Reading a nanobody interface on a HEAT repeat protein

The target is a HEAT repeat domain-containing protein from Methanosarcinales, and the sequence used here may be just one domain of it. The site lies on its N-terminal helices and their adjoining loops. The binder is a 118-residue nanobody, and both chains are numbered sequentially, without an antibody numbering scheme. All structures and effects come from a prediction model, so real binding may differ.

Target sequence: MVEALINEDASVRKYAAMGLTQVSDKKAIKPLIHALDDEDIRVRKYAAKALGNIGEDVIEPLVKILENKDNFSKKRLLRAVVEALGFVGNSKAVDPLIRALSIKDVYVKKVAALALGKLNNPKVIKSLENCLNDENKQVKEAAKQSIDMIKRKKNY

Starting nanobody: QVQLVESGGGLVQAGGSLRLSCVVSGSVSNTILMGWYRQAPGKQRELVAAIISGGNTYYVDSVKGRFTISKDNAKKTVYLQMNSLKPEDTADYFCNLLMLTDGLISVWGQGTQVTVSS

Modelled complex:
């Protein structure tokens, strides 16, 4: 079946991915994972959000992508996968996101640090504090923001 | 089976208006996108306007401010109100419905011709 997520028109792919953010259905996982490596950034961002909205069932397939050595040079894909794990928004994404802090890409590290802050899980504070020593200013700022967010919610 | 039937096309003078209707029949589930495409002779089919699940709308730049997409769920109908029509709007207009079932399924209408004369 011809899927809208493989349509030659990027606008069609983008709006299909956007529409899929409104459903939480496992049937969309495979086409959405394919869209994580789309040439169009908006398609990738909506696909990541849609996968996150499906929930924990996406964690294992996404972790497999991060662990596959054939993908280590595919920075576009790795960034989108980490974004998707961040959108999952539950404790099962914590360990994969902590491991993503070790990926040698500033944007991947930044997205992982910000995602960990939103999870509000005390397990992440040490990993984020280690990021305060990162050589890259954007990673340090993301870690600081996330630590502050976690501490703010606890202090009300 | 889901079927789409368009109506409302025709010949109109530049500056005029038309309202396209797309009646949806059959069992519809998990609608992702409802939209209007157009195809002028010798050109690729392009998305003109869409209602996306969650309520957001899209318009291609060339029709913004002139075209309005809407739906009536009770009548199972999608509309395209086309105002301030220009000769470059001349095309076949197709209704499209994208559904998530056992995959992503795209359903097309037969099309309705819009001709805008100078």
């Amino acid at each position: 079946m011809v899927e809208a997520l493989i349509n030659e028109d990027a606008s069609v792919r983008k709006y299909a991915a956007m529409g899929l953010t409104q459903v939480s259905d496992k049937k969309a996982i495979k086409p959405l994972i394919h869209a994580l490596d789309d040439e169009d950034i908006r398609v990738r961002k909506y696909a990541a959000k849609a996968l996150g909205n499906i929930g924990e069932d996406v964690i294992e397939p996404l972790v497999k992508i991060l662990e596959n050595k054939d993908n280590f040079s595919k920075k576009r894909l790795l960034r989108a996968v980490v974004e998707a794990l961040g959108f999952v928004g539950n404790s099962k994404a914590v360990d994969p996101l902590i491991r993503a802090l070790s990926i040698k890409d500033v944007y991947v590290k930044k997205v992982a640090a910000l995602a960990l802050g939103k999870l509000n899980n005390p397990k992440v504070i040490k990993s984020l504090e280690n990021c305060l020593n990162d050589e890259n200013k954007q990673v340090k700022e993301a870690a600081k923001q996330s630590i502050d967010m976690i501490k703010r919610k606890k202090n009300y | 089976q889901v079927q789409l039937v368009e109506s409302g096309g025709g010949l109109v003078q530049a500056g005029g208006s038309l309202r396209l209707s797309c009646v949806v029949s059959g069992s519809v589930s998990n609608t992702i996108l409802m939209g209007w495409y157009r195809q002028a002779p010798g050109k690729q089919r392009e998305l003109v306007a869409a209602i996306i699940s969650g309520g957001n709308t899209y318009y291609v730049d060339s029709v913004k401010g002139r075209f309005t997409i809407s739906k009536d769920n009770a009548k199972k109908t999608v509309y395209l109100q086309m105002n301030s029509l220009k000769p470059e709007d001349t095309a076949d207009y197709f209704c499209n419905l994208l559904m998530l079932t056992d995959g992503l399924i795209s359903v097309w209408g037969q099309g309705t011709q819009v001709t805008v004369s100078s």

The site offers a largely nonpolar stretch (A16, G19, L20, V23), an aromatic ring at Y15, and charged groups at D25 and K27. Every mutation is made in the binder, and each variant is built on and compared with the baseline, the best design so far.

I32A/S53A is worth a look, because it is predicted to impair binding. In the starting design, I32 of CDR1 rests against target A16, G19, L20 and V23, while S53 of CDR2 hydrogen-bonds to the target's G19 backbone and touches its Q22. Alanine removes bulk from one and a hydroxyl from the other. The variant has no reliable pose, and this pair alone cannot separate the two effects.

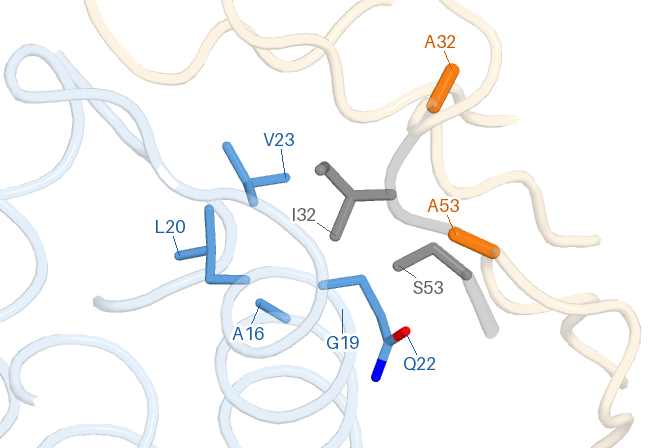
I32A/S53A near target A16, G19, L20, Q22 and V23, with old side chains gray, new ones orange and target residues blue. Throughout, dashed lines are the polar contacts of just the one model drawn; the text follows the consensus of the predictions, so the two can differ.

With L98I/T101L, the binder's predicted hold is about the same. Both positions lie in CDR3. Residue 98 keeps target A4 but loses A16, and residue 101 trades a backbone hydrogen bond to target K27 for a glancing contact. Binder S53 also slips off target Q22. These contacts seem dispensable here, and the baseline stays.

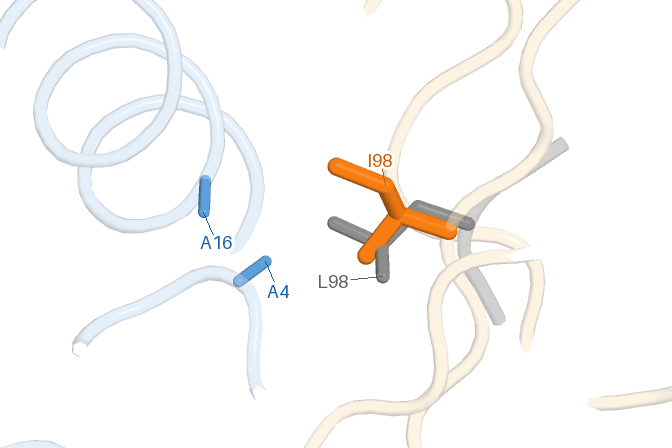
L98I beside target A4 and A16.

What is modeled next is S53A/S106N, and it appears to enhance binding. A53 gives up serine's hydrogen bond but lies against target G19 and Q22. In CDR3, N106 hydrogen-bonds to the backbone of target V2, where serine had no lasting contact. Either mutation could supply the gain, and the pair becomes the baseline. In hindsight, I32A is the likelier culprit in the first variant.

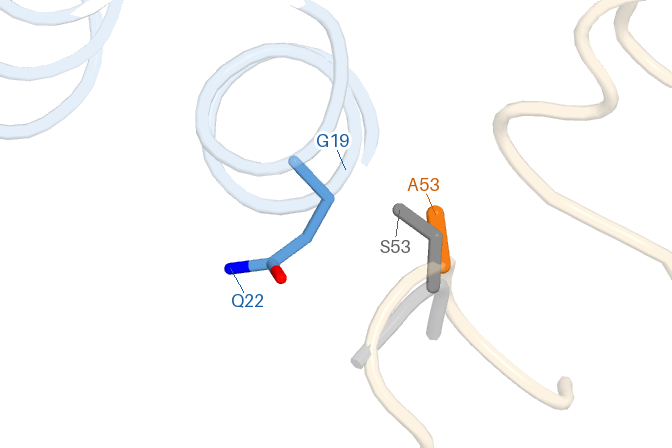
S53A beside target G19 and Q22.

I32M/L104D is notable because it is predicted to impair binding severely. Methionine replaces the branched I32 with a longer, flexible chain, and aspartate puts a charge where L104 of CDR3 meets target L5 and L20. No trustworthy pose emerges. Burying a charge against leucines is plausibly costly, though methionine may contribute too.

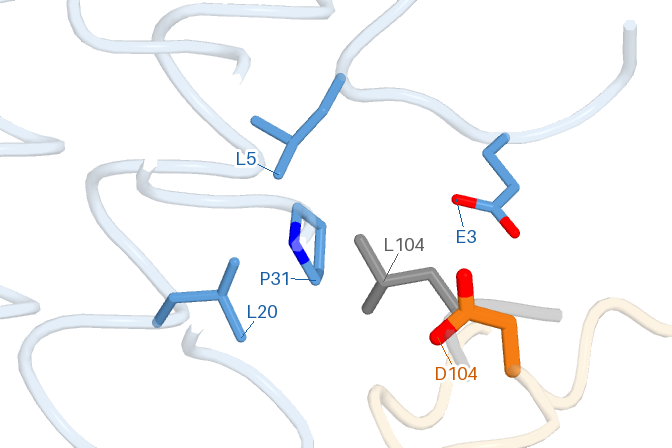
L104D, laid onto the baseline pose, with target E3, L5, L20 and P31.

With I105V, the modeled grip is essentially unchanged. Neither side chain makes steady contact from this CDR3 position, which may be why losing one carbon matters little. Binder N30 picks up target V23, but the baseline is kept.

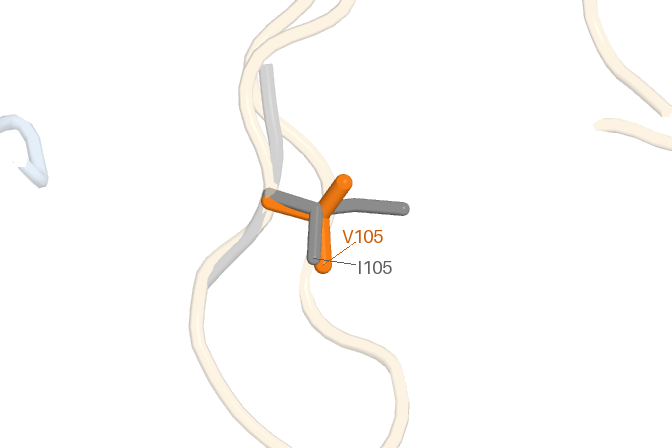
I105V, with no target residue close enough to draw.

The next model carries L100W, and it appears to weaken binding. In CDR3, L100 lies against target D25, K27 and A28. Leucine can use the carbon portions of charged residues as a packing surface, whereas tryptophan's rigid double ring may be too large for the space. The model cannot place this variant with confidence.

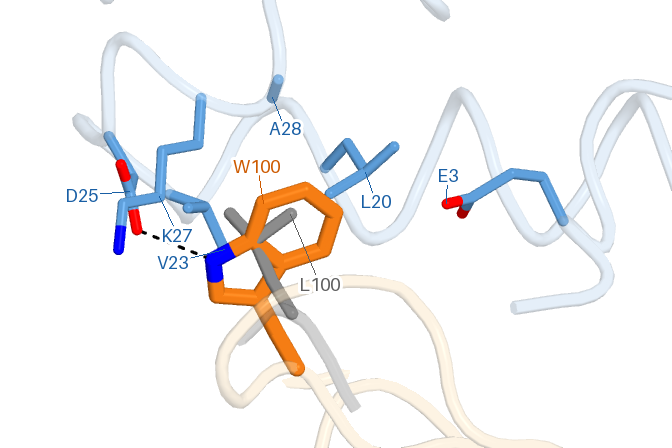
L100W among target E3, L20, V23, D25, K27 and A28.

L104R deserves attention because it is expected to impair binding sharply. The leucine that contacts target L5 and L20 becomes a long, charged residue, and again no dependable pose results. This mutation stands alone, so it supports the inference that the patch needs a nonpolar partner.

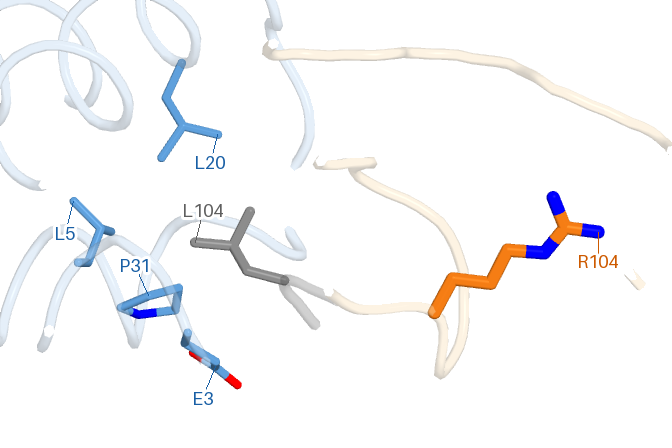
L104R, laid onto the baseline pose, with target E3, L5, L20 and P31.

With T31V/Y58G, the predicted hold tightens. Residue 31 of CDR1 has no steady contact before or after. In CDR2, Y58 leans on target Y15, while glycine only grazes it, and the binder's framework residue L47 now reaches that ring. Removing the tyrosine may let the surfaces settle together, although T31V could also help. Both mutations enter the baseline.

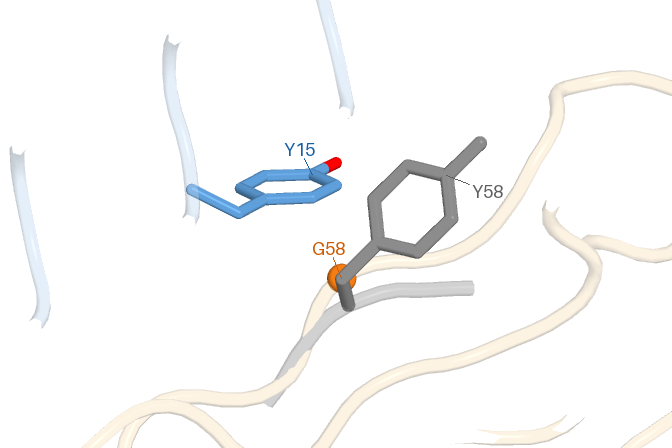
Y58G beside target Y15.

Modeled on this new baseline, G58V appears to enhance binding. Valine restores packing on target Y15, probably supplying the nonpolar surface that glycine lacks without the bulk of a ring. V58 is carried forward.

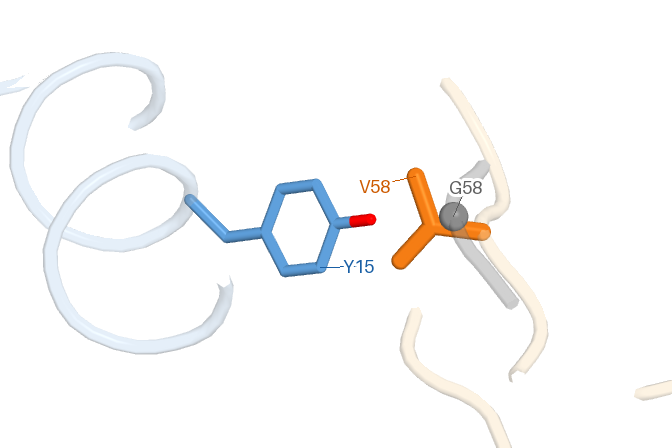
G58V beside target Y15.

V58Y/N106S is worth examining, because it is predicted to impair binding greatly. Both positions revert to their starting residues. Y58 still contacts target Y15, but binder L47 loses target V12, which binder Y37 now touches. N106 no longer makes steady contact in this baseline, and S106 only brushes target V2. The larger ring may disturb how the framework sits, but the serine could share the blame.

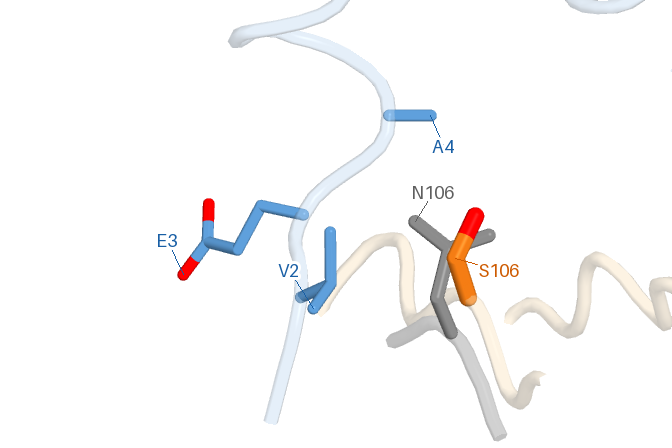
N106S near target V2, E3 and A4.

With I52T, the computed hold loosens markedly. I52 of CDR2 spans target Y15 and M18, whereas the smaller, more polar threonine keeps only Y15. Its neighbor A53 also loses target G19 and Q22, and a backbone hydrogen bond from binder T101 to target K27 does not make up the difference. Isoleucine seems to seat this whole part of CDR2.

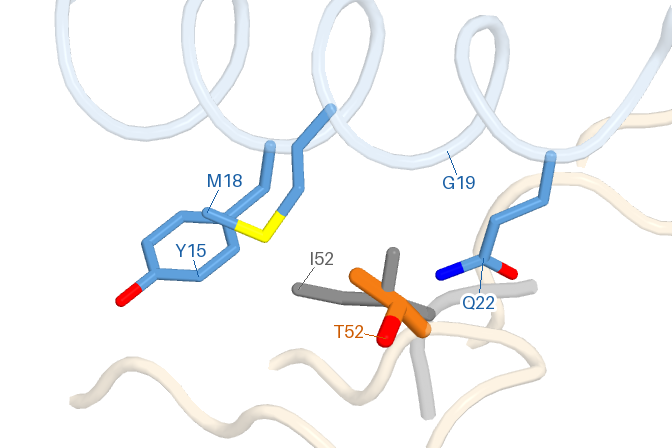
I52T with target Y15, M18, G19 and Q22.

The following model has I32V/N106S, and it appears to impair binding. The shorter V32 keeps target A16, G19 and L20 but falls short of V23. S106 skims target E3, and binder L104 loses a contact with target P31. Poorer filling at 32 is a reasonable explanation, although the mutation is not isolated.

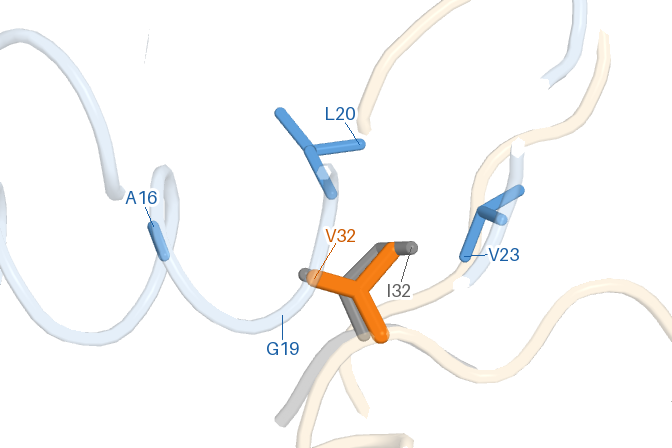
I32V against target A16, G19, L20 and V23.

I32L/N106Y is instructive because it is predicted to reduce binding heavily. L32 retains target L20 and V23 but leaves A16 and G19, while Y106 gains packing on target E3 and A4. Leucine matches isoleucine in size but branches farther from the backbone, so shape may matter here. The tyrosine may also carry a cost.

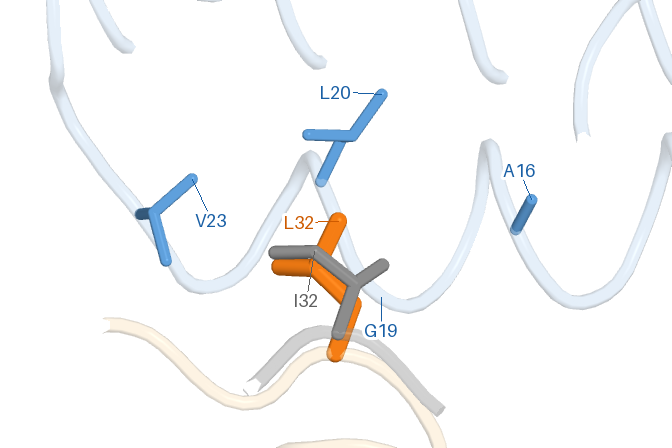
I32L against target A16, G19, L20 and V23.

With A53I, the expected hold hardly changes. Isoleucine meets target G19 and Q22 just as alanine does, so the added bulk seems to fit without finding a new partner. A53 stays.

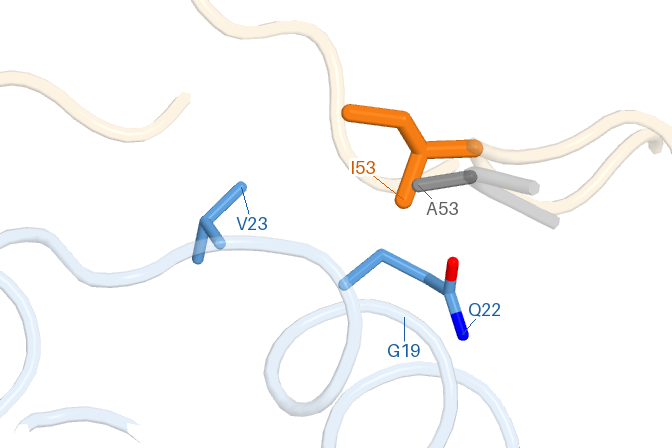
A53I near target G19, Q22 and V23.

What is modeled now is A53R/L100R, and it appears to impair binding badly. Long, positive side chains replace the alanine at target G19 and Q22 and the leucine at target D25, K27 and A28. R100 could in principle pair with target D25, but it would also be near the like charge of K27. Without a credible pose, the cause remains open.

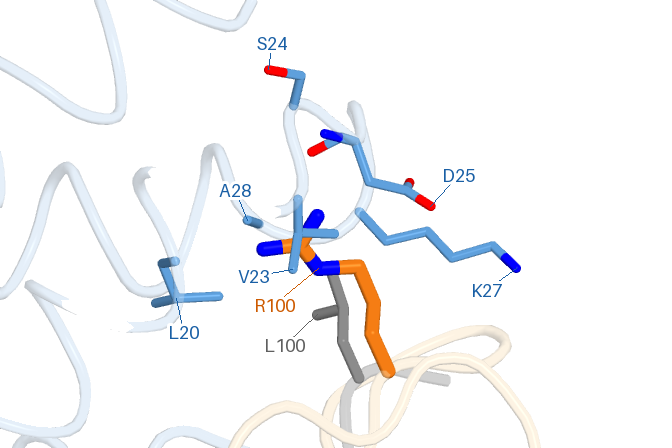
L100R, laid onto the baseline pose, with target L20, V23, S24, D25, K27 and A28.

L100F/L104P merits a look, because it is predicted to weaken binding greatly. F100 keeps leucine's partners and adds target V23, but P104 abandons target L5, L20 and P31 for V2. The pose shifts, and binder N30 loses a hydrogen bond to target D25. Proline shortens the side chain and constrains the backbone, making it the likelier cause, though the ring at 100 may contribute.

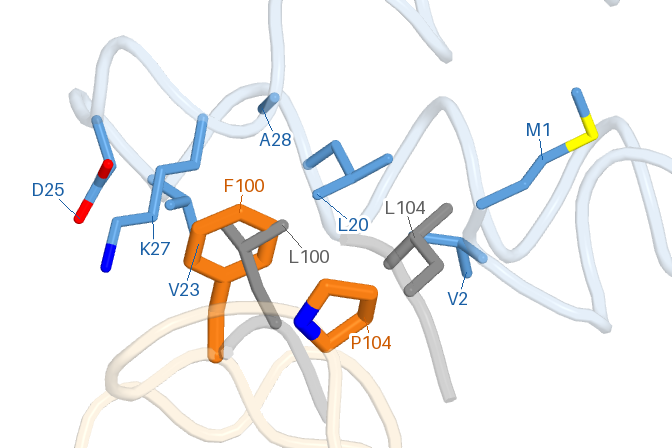
L100F/L104P with target M1, V2, L20, V23, D25, K27 and A28.

With A53L, the modeled hold is about unchanged. Leucine also lies against target G19 and Q22, suggesting that this position has room for larger aliphatic groups but little use for them. Alanine is retained.

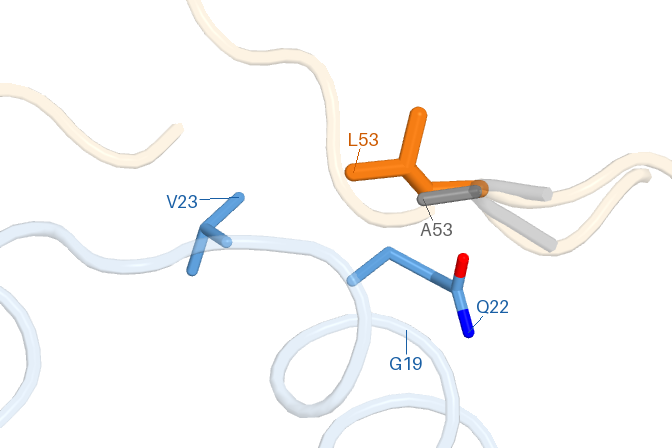
A53L near target G19, Q22 and V23.

Here the model carries T101S/D102A, and it appears to leave binding largely unaffected. In CDR3, S101 grazes target K27 as threonine does. A102 lightly touches target V2 and K27, where aspartate had no steady partner, and binder N30 gains target V23. Such marginal contacts seem to count for little, and the baseline stands.

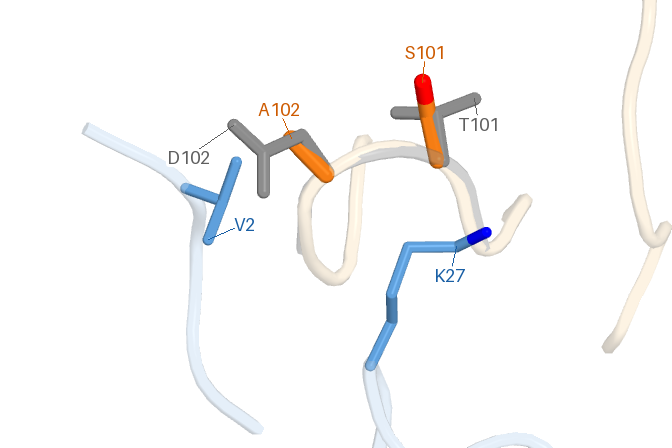
T101S/D102A near target V2 and K27.

The best design overall carries T31V/S53A/Y58V/S106N relative to the start. Its predicted binding is far better, and its interface is modeled with confidence.

Final nanobody: QVQLVESGGGLVQAGGSLRLSCVVSGSVSNVILMGWYRQAPGKQRELVAAIIAGGNTVYVDSVKGRFTISKDNAKKTVYLQMNSLKPEDTADYFCNLLMLTDGLINVWGQGTQVTVSS

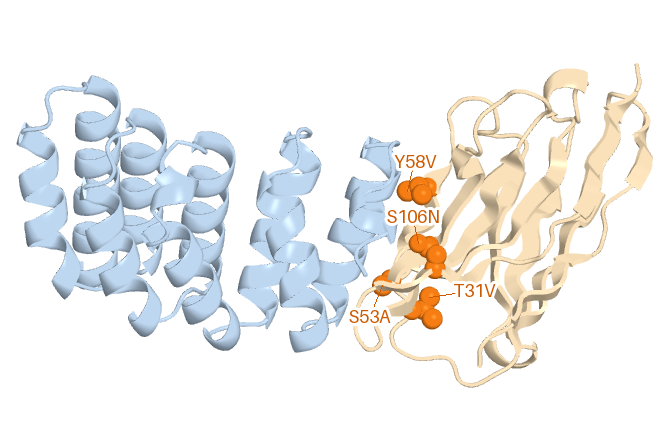
The final complex, with the target pale blue, the binder pale orange and side chains that differ from the start as orange spheres.

For this target, the predictions favor a closely fitted, mostly aliphatic binder surface. Binder I32 covers target A16, G19, L20 and V23, and every replacement fares worse, though each comes with a second mutation. Binder I52 bridges target Y15 and M18, while L33, L47 and a compact V58 also gather around that tyrosine. Leucine is favored at binder 100, against target D25, K27 and A28, and at binder 104, against target L5, L20 and P31.

Binder position 53 accepts alanine, isoleucine or leucine, and positions 98, 101, 102 and 105 tolerate the changes tried. N106 is worth keeping, although its own contribution is unresolved. The predictions argue against charge at 104, tryptophan at 100 and threonine at 52, and less directly against proline at 104, tyrosine at 58 and arginines at 53 and 100 together.